Student: What is the target, and where does the binder sit?

Tutor: It is a CENP-V/GFA domain-containing protein, possibly just one domain of it. The site spans the end of a helix, the loop after it, and neighbouring strands and loops. The binder is a nanobody.

Student: Here is the target sequence: MSKTYSGSCHCGLIKFEVLADIDHLRECNCSICIRRGALNFRVPAENLTVLTPLENAVLYQWGSETAEDYFCPKCGILPFRKPSQLTKAEIEAGKIPFTGWAVNARCLSGLNISQIPIVKIDGASL

And the starting nanobody: EVQLVESGGGLVQPGGSLTLSCAASGFTSRIRVVAWYRQAPGKKRELVAGINAEGNTYYMDSVKGRFTISRDNAKNSVYLQMNSLRAEDTAVYYCATLKTGSDIVGDESKFDLWGQGTLVTVSS

Backbone model:
């Protein structure tokens, strides 16, 4: 069942709300996810509302530059990102694109992460 | 235990339409990524269409423009609207869910839950 969660970076410069039914968390081993220690869940784009100006966050991109990683310049926390666009090879393999937000569950208020299954994602082999 | 139940199959004339439904039941109320596969007699099961939780879709070329996959998350249901049906669409249609964390609907081995199937027969 979907619930509305409040979330923020550590210092409060980035604040948001997200409507989600969080049934699992994604632990990706790709180079940025492992360094951030993020446990992400995915929502449609319309389900995340950034309450502070989005320009408070710094946009970081690398590689194909299709992913959008938003982090706080003051405290360094990455509360949400847009995953990269699919490569031609991934599309040909029958991968369905995702066009929403990946949200760091560790940034949410009132979420008991210990009761949510974690699925390990092999992003390093992509 | 979670079960997938297909419905809506039947006999239809060429050029006709059918809507298939796939409903999830049991203690889990969420469907992440769902695909429809079909199997005609004596043939291998083949991907027809897929949909993720966000509503993004994939279709095999032979059904694109004729079939539409959709979902109703409140009802934990996925639908396949089949228009302009042809004799070669005759098959048992299965819905299936991908393993949590996967998004590759073209790989049958990545599916961990399958329905029992619903028969669609297109004949004059």
């Amino acid at each position: 069942m979907s619930k509305t969660y409040s979330g923020s970076c550590h210092c409060g410069l980035i604040k948001f709300e997200v409507l989600a039914d969080i049934d699992h968390l994604r632990e990706c081993n790709c180079s940025i996810c492992i360094r951030r220690g993020a446990l992400n869940f995915r929502v449609p784009a319309e389900n995340l509302t950034v309450l502070t100006p989005l320009e408070n966050a710094v946009l970081y991109q690398w590689g194909s530059e299709t992913a959008e990683d938003y982090f706080c310049p003051k405290c360094g926390i990455l509360p949400f990102r847009k995953p990269s666009q699919l490569t031609k090879a991934e599309i040909e393999a029958g991968k369905i694109p995702f066009t929403g937000w990946a949200v760091n569950a560790r940034c949410l208020s009132g979420l008991n992460i210990s009761q949510i299954p974690i699925v390990k994602i092999d992003g390093a082999s992509l | 235990e979670v079960q997938l139940v297909e419905s809506g199959g039947g006999l239809v004339q060429p050029g006709g339409s059918l809507t298939l439904s796939c409903a999830a039941s049991g203690f889990t109320s969420r469907i992440r990524v769902v695909a429809w596969y079909r199997q005609a007699p004596g043939k291998k099961r083949e991907l027809v269409a897929g949909i993720n939780a966000e509503g993004n879709t994939y279709y095999m070329d032979s059904v694109k423009g004729r079939f539409t996959i959709s979902r109703d998350n409140a009802k934990n249901s996925v639908y396949l609207q089949m228009n302009s049906l042809r004799a070669e669409d005759t098959a048992v249609y299965y819905c299936a869910t991908l393993k949590t964390g996967s998004d590759i609907v073209g790989d049958e081995s990545k599916f961990d839950l399958w329905g029992q199937g619903t028969l669609v027969t297109v004949s004059s």

Tutor: Residues are numbered sequentially along each chain, not by an antibody scheme. All structures and binding outcomes here are computed estimates, and none has been measured.

Student: Round 1 makes N52M, E54Y and N56W in the binder's CDR2. What happens?

Tutor: Computed binding goes down. Originally, N52 touches target I96 and hydrogen-bonds to the backbone of target P97, E54 lies against target P44 and F98, and N56 meets P97. The variant has no reliable placement. Its larger side chains may crowd the interface, but no single edit can be blamed.

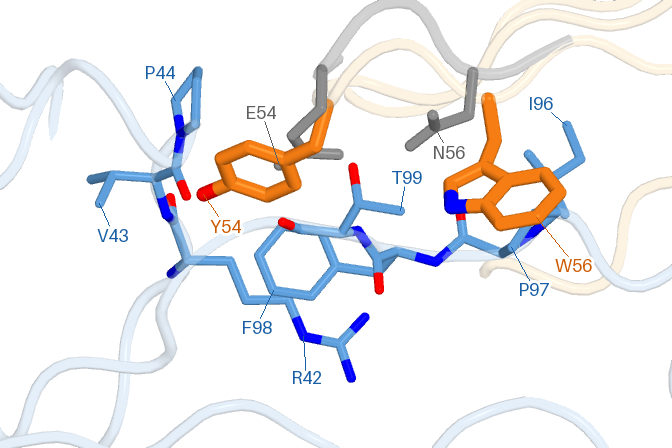
E54Y and N56W are overlaid on the earlier pose near target P44, P97 and F98, with old side chains gray, new ones orange and target residues blue. In every panel, a dashed line is a polar contact in that particular model; only those that persist from model to model count as bonds in the text.

Student: Round 2 tries R32D in CDR1, N56Y in CDR2 and V105Y in CDR3.

Tutor: It scores below the start. Binder R32 normally forms a salt bridge with target D23, which an aspartate could repel. The tyrosines replace residues touching target P97 and I96. With three edits and an uncertain pose, the cause stays open.

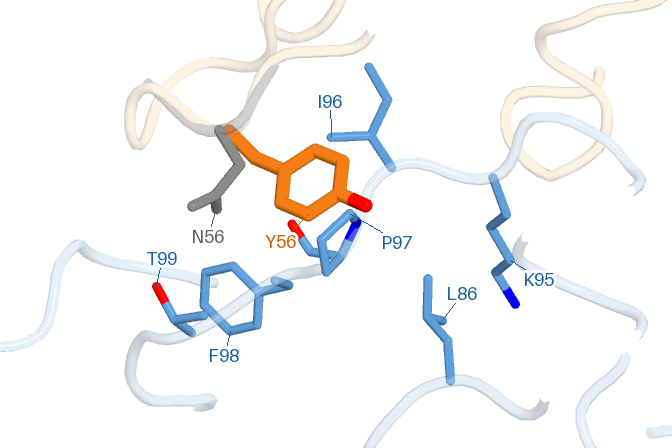
N56Y is superimposed on the earlier pose beside target I96, P97 and F98.

Student: And round 3, with R30Y and V33W in CDR1, plus N56Y?

Tutor: Predicted affinity falls. Tyrosine cannot keep R30's salt bridges to target D21 and D23, and tryptophan adds bulk where V33 only grazes target I96. Either could matter, as could N56Y, but no dependable pose emerges.

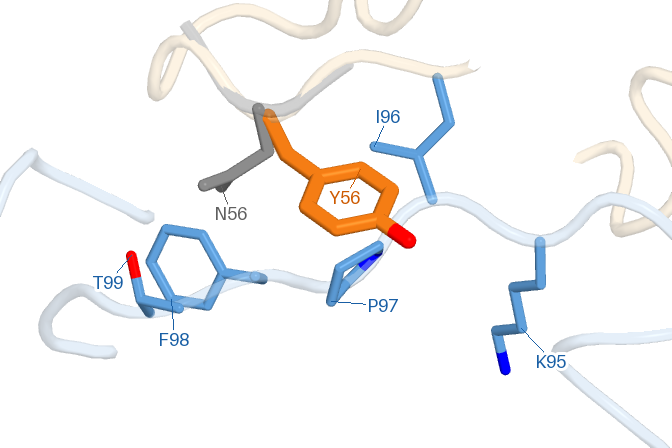
N56Y is laid onto the earlier pose along target K95 to T99.

Student: What does E54R do alone in round 4?

Tutor: It is predicted to bind worse. The glutamate rests on target P44 and F98, while the arginine variant cannot be placed with confidence. Target R42 is nearby, so a positive charge may be unwelcome.

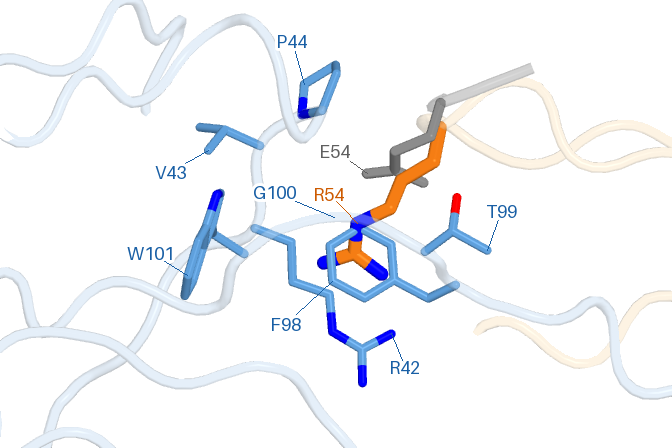
E54R is overlaid on the earlier pose near target R42, P44 and F98.

Student: Round 5 is V105H.

Tutor: That also scores below the start. Binder V105 makes a backbone hydrogen bond with target G94 and leans on target I96. A larger, more polar histidine probably suits that hydrophobic neighbour less, though its own contacts are unresolved.

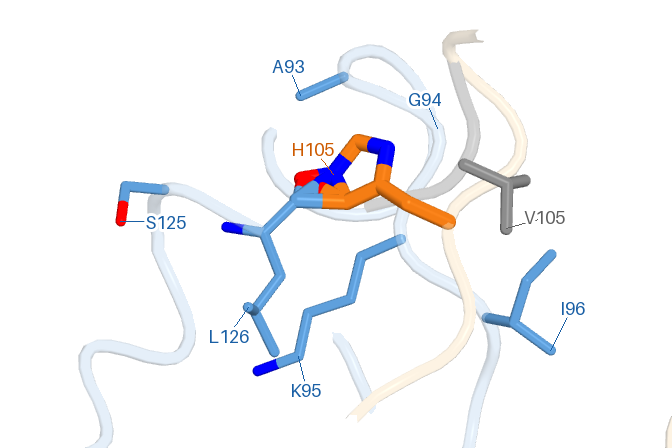
V105H is shown with target G94, K95 and I96.

Student: How does A53I, in CDR2, fare in round 6?

Tutor: Predicted affinity rises sharply, making this the best design so far. Alanine has no lasting contact, whereas isoleucine reaches target H24. The nanobody shifts: its R32 trades the salt bridge with target D23 for contact with target V119, and its E54 leaves target P44 and F98 to hydrogen-bond with H24. The added hydrophobic surface plausibly favors this new seating. A53I is carried forward.

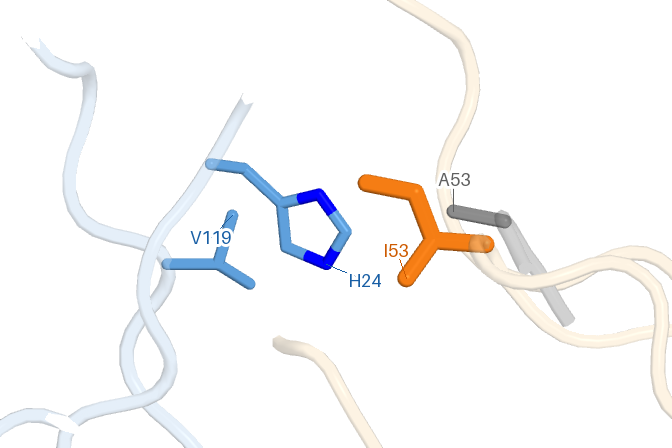
A53I is shown near target H24 and V119, with the old binder laid onto the new pose.

Student: Round 7 adds I104Y in CDR3.

Tutor: Computed binding drops steeply. I104 touches target K95 and L126, while the tyrosine touches A93 and K95. The pose moves again, separating binder I53 from target H24 and binder R32 from target V119, which may undo the previous gain.

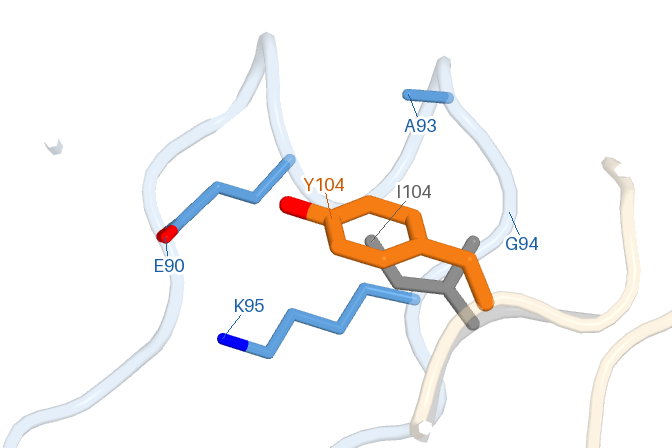
I104Y appears beside target A93 and K95, with the old binder superimposed on the new pose.

Student: What about N52V in round 8?

Tutor: It scores far below the best design so far. N52 sits against target I96, and the valine variant finds no convincing pose. That contact alone does not explain the loss; perhaps asparagine also helps shape CDR2.

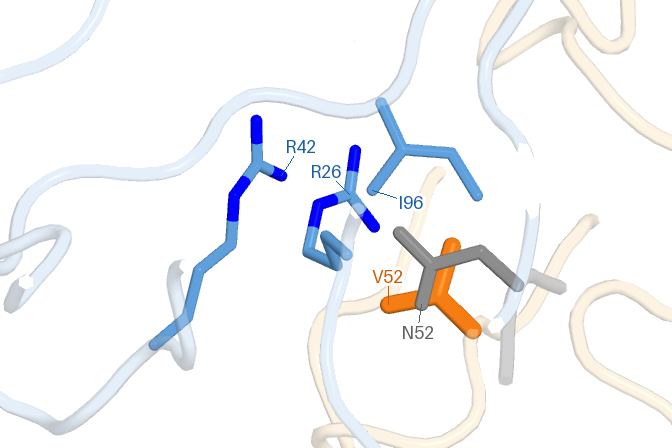
N52V is shown with target R26, R42 and I96.

Student: Round 9 tries I104L.

Tutor: It is predicted to bind much worse. Leucine lies along target A93, G94 and K95 but gives up L126. Binder G106 gains a backbone hydrogen bond to G94, while binder G101 loses those to target K120 and D122. Even a change in branching seems enough to draw CDR3 off that strand.

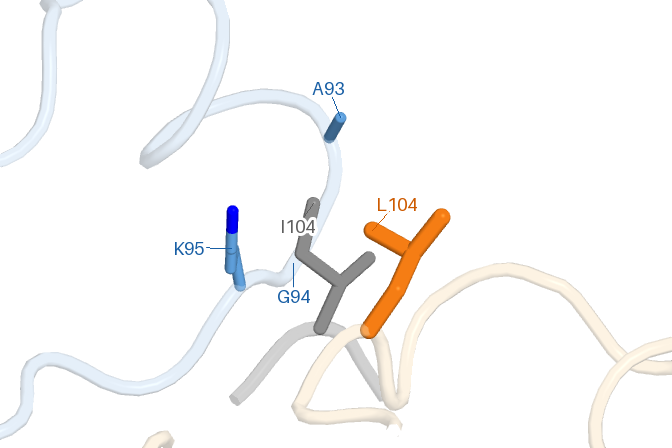
I104L is drawn by target A93, G94 and K95, with the old binder laid onto the new pose.

Student: And Y58S, in CDR2, for round 10?

Tutor: Predicted affinity falls a long way. Y58 covers target G94 and I96 and hydrogen-bonds to the backbone of target I91. Serine is probably too short to do either, and the variant's placement is uncertain.

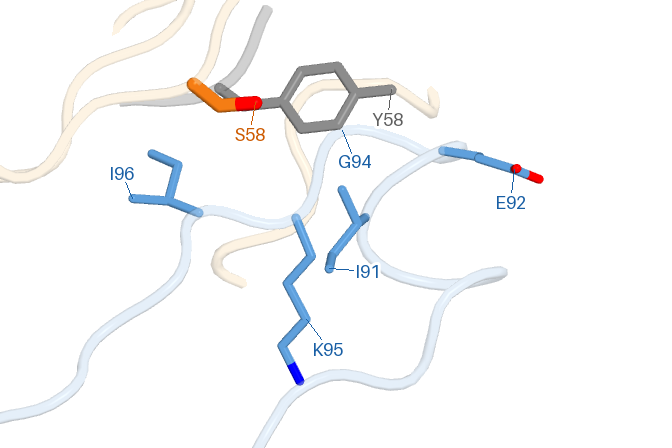
Y58S is shown facing target I91, G94 and I96.

Student: Round 11 combines Y58L with L98K and I104Y in CDR3.

Tutor: Computed binding goes up, and all three edits are kept. L58 loses the tyrosine's hydrogen bond but fits against target I91, G94, K95 and I96. Y104 now retains target K95 and L126 and adds G94. Binder position 98 makes no steady contact either way. There are apparent costs: backbone bonds to target A93 and D122 disappear, and the binder's framework D61 approaches the like-charged target E92. No edit can take sole credit, but compared with round 7, I104Y's effect seems to depend on its company.

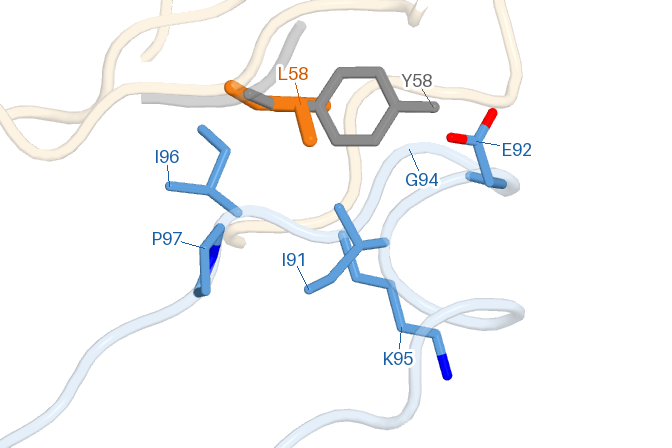
Y58L is shown among target I91, G94, K95 and I96.

Student: What does G101W in CDR3 do in round 12?

Tutor: It scores far below the new best design so far. Glycine's backbone bond to target K120 gives way to tryptophan contacts with target H24 and V119. Binder I53 and R32 lose their respective contacts with those residues, so the ring appears to displace useful partners.

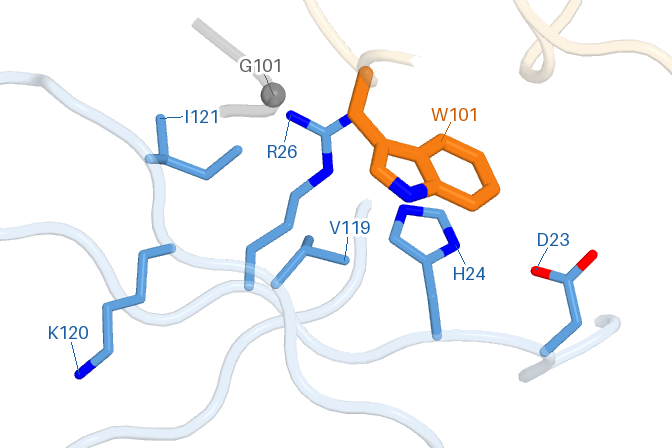
G101W appears with target H24, V119 and K120.

Student: Round 13 is E54N.

Tutor: Predicted affinity falls sharply. By now E54 hydrogen-bonds to target H24, touches R42 and forms a salt bridge with R26. Asparagine hydrogen-bonds to both H24 and R26 but is neutral. Together with E54R, this suggests the negative charge matters.

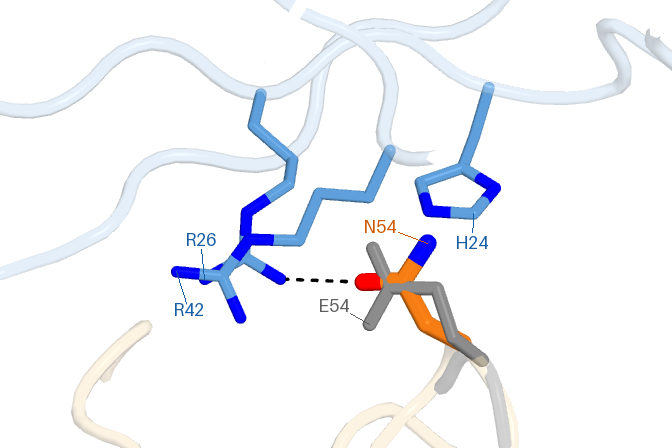
E54N is shown with target H24, R26 and R42.

Student: How about T100D, in CDR3, in round 14?

Tutor: It is predicted to bind better and is carried forward. Threonine only brushes target V119, K120 and D122, whereas aspartate settles against D122 and hydrogen-bonds to its backbone, which may offset bringing two acids together. Elsewhere, binder E54 gains a salt bridge to target R42 but loses its hydrogen bond to target H24. Binder D103 gains contact with target I96 and loses a salt bridge to target R26.

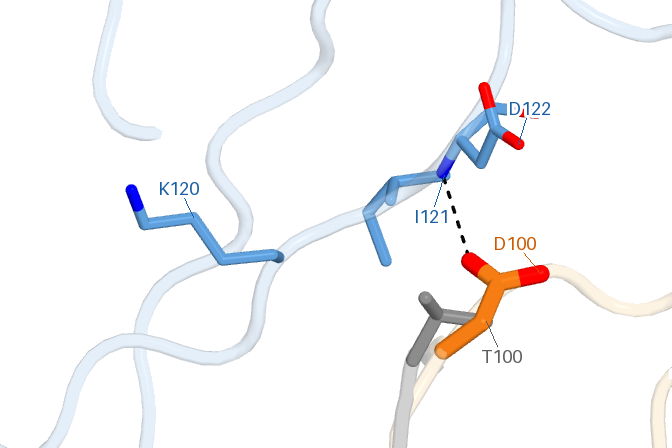
T100D is drawn beside target K120, I121 and D122.

Student: Round 15 makes G50A and I51V in CDR2, with S102T in CDR3.

Tutor: Computed binding goes far down. A50 and T102 turn glancing contacts into firmer ones with target I96 and L126 respectively, while position 51 stays marginal. However, hydrogen bonds to the target backbone at G94, K120 and D122 vanish. The added bulk may unseat CDR3, though the edits cannot be separated.

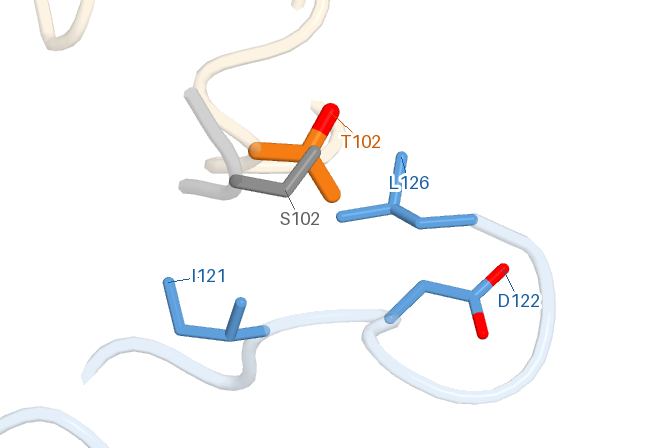
S102T is shown near target I121, D122 and L126.

Student: And N52Y, T57V and L58F, all in CDR2, in round 16?

Tutor: That variant is predicted to bind much worse. Beforehand, N52 and L58 both press on target I96, and T57 hardly reaches it. Two aromatic rings might overfill this space, but there is no trustworthy pose to confirm it.

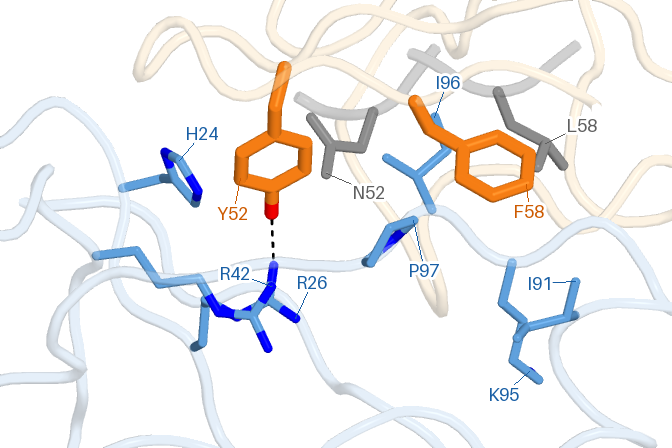
L58F and N52Y appear with target R42, I91 and I96.

Student: Round 17 tries D103T in CDR3.

Tutor: It scores below the best design so far. Threonine preserves aspartate's backbone bond and packing with target I96, but not its salt bridge to target R42. Binder E54 loses its bridge to R42 too, so charge pairing is the likely missing piece.

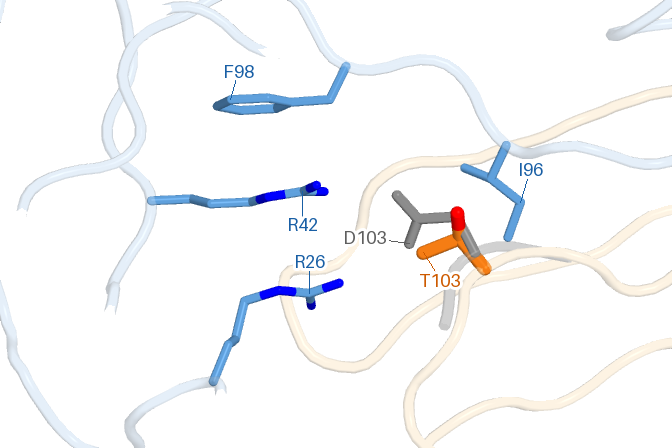
D103T is shown with target R26, R42 and I96.

Student: What happens with G101M in round 18?

Tutor: Predicted affinity falls steeply. Like tryptophan, methionine contacts target H24 and V119 and forfeits the backbone bond to K120. Binder R32 and I53 both lose V119. Even a flexible side chain seems too bulky here.

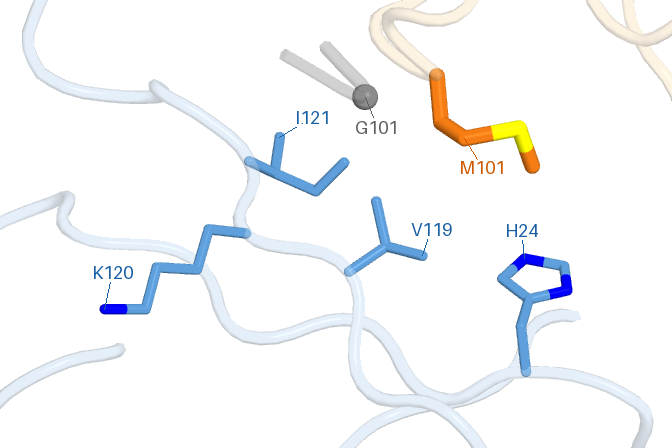
G101M is drawn against target H24, V119 and K120.

Student: Which design is best overall?

Tutor: The one from round 14, carrying A53I, Y58L, L98K, T100D and I104Y. It is predicted to bind far better than the start, with a confidently modelled interface.

Its sequence is: EVQLVESGGGLVQPGGSLTLSCAASGFTSRIRVVAWYRQAPGKKRELVAGINIEGNTLYMDSVKGRFTISRDNAKNSVYLQMNSLRAEDTAVYYCATKKDGSDYVGDESKFDLWGQGTLVTVSS

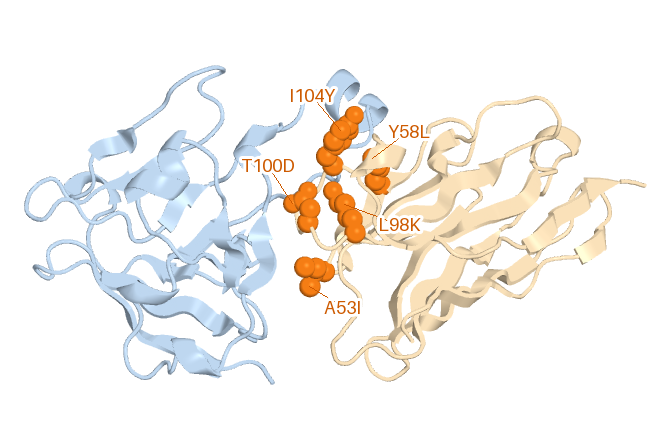
The whole final complex shows the target in pale blue and the binder in pale orange, with side chains that differ from the start as orange spheres.

Student: So what does this target want from a binder?

Tutor: The predictions favor hydrophobic side chains on two patches: binder I53 against target H24 and V119, and binder L58 and V105 around target G94 and I96. They favor acids at binder 54 and 103, facing the target's R26 and R42 patch, while binder R30 pairs with target D23. CDR3 holds the target backbone on both sides, with D100 and G101 bonding to D122 and K120, and D103, V105 and G106 to the loop at G94 and I96.

Binder 104 does best when it keeps contact with target L126, which tyrosine manages only alongside other edits. The predictions argue against bulk at binder 101, replacing N52, shrinking 58 to serine, putting histidine at 105, or removing the negative charge at 54 or 103.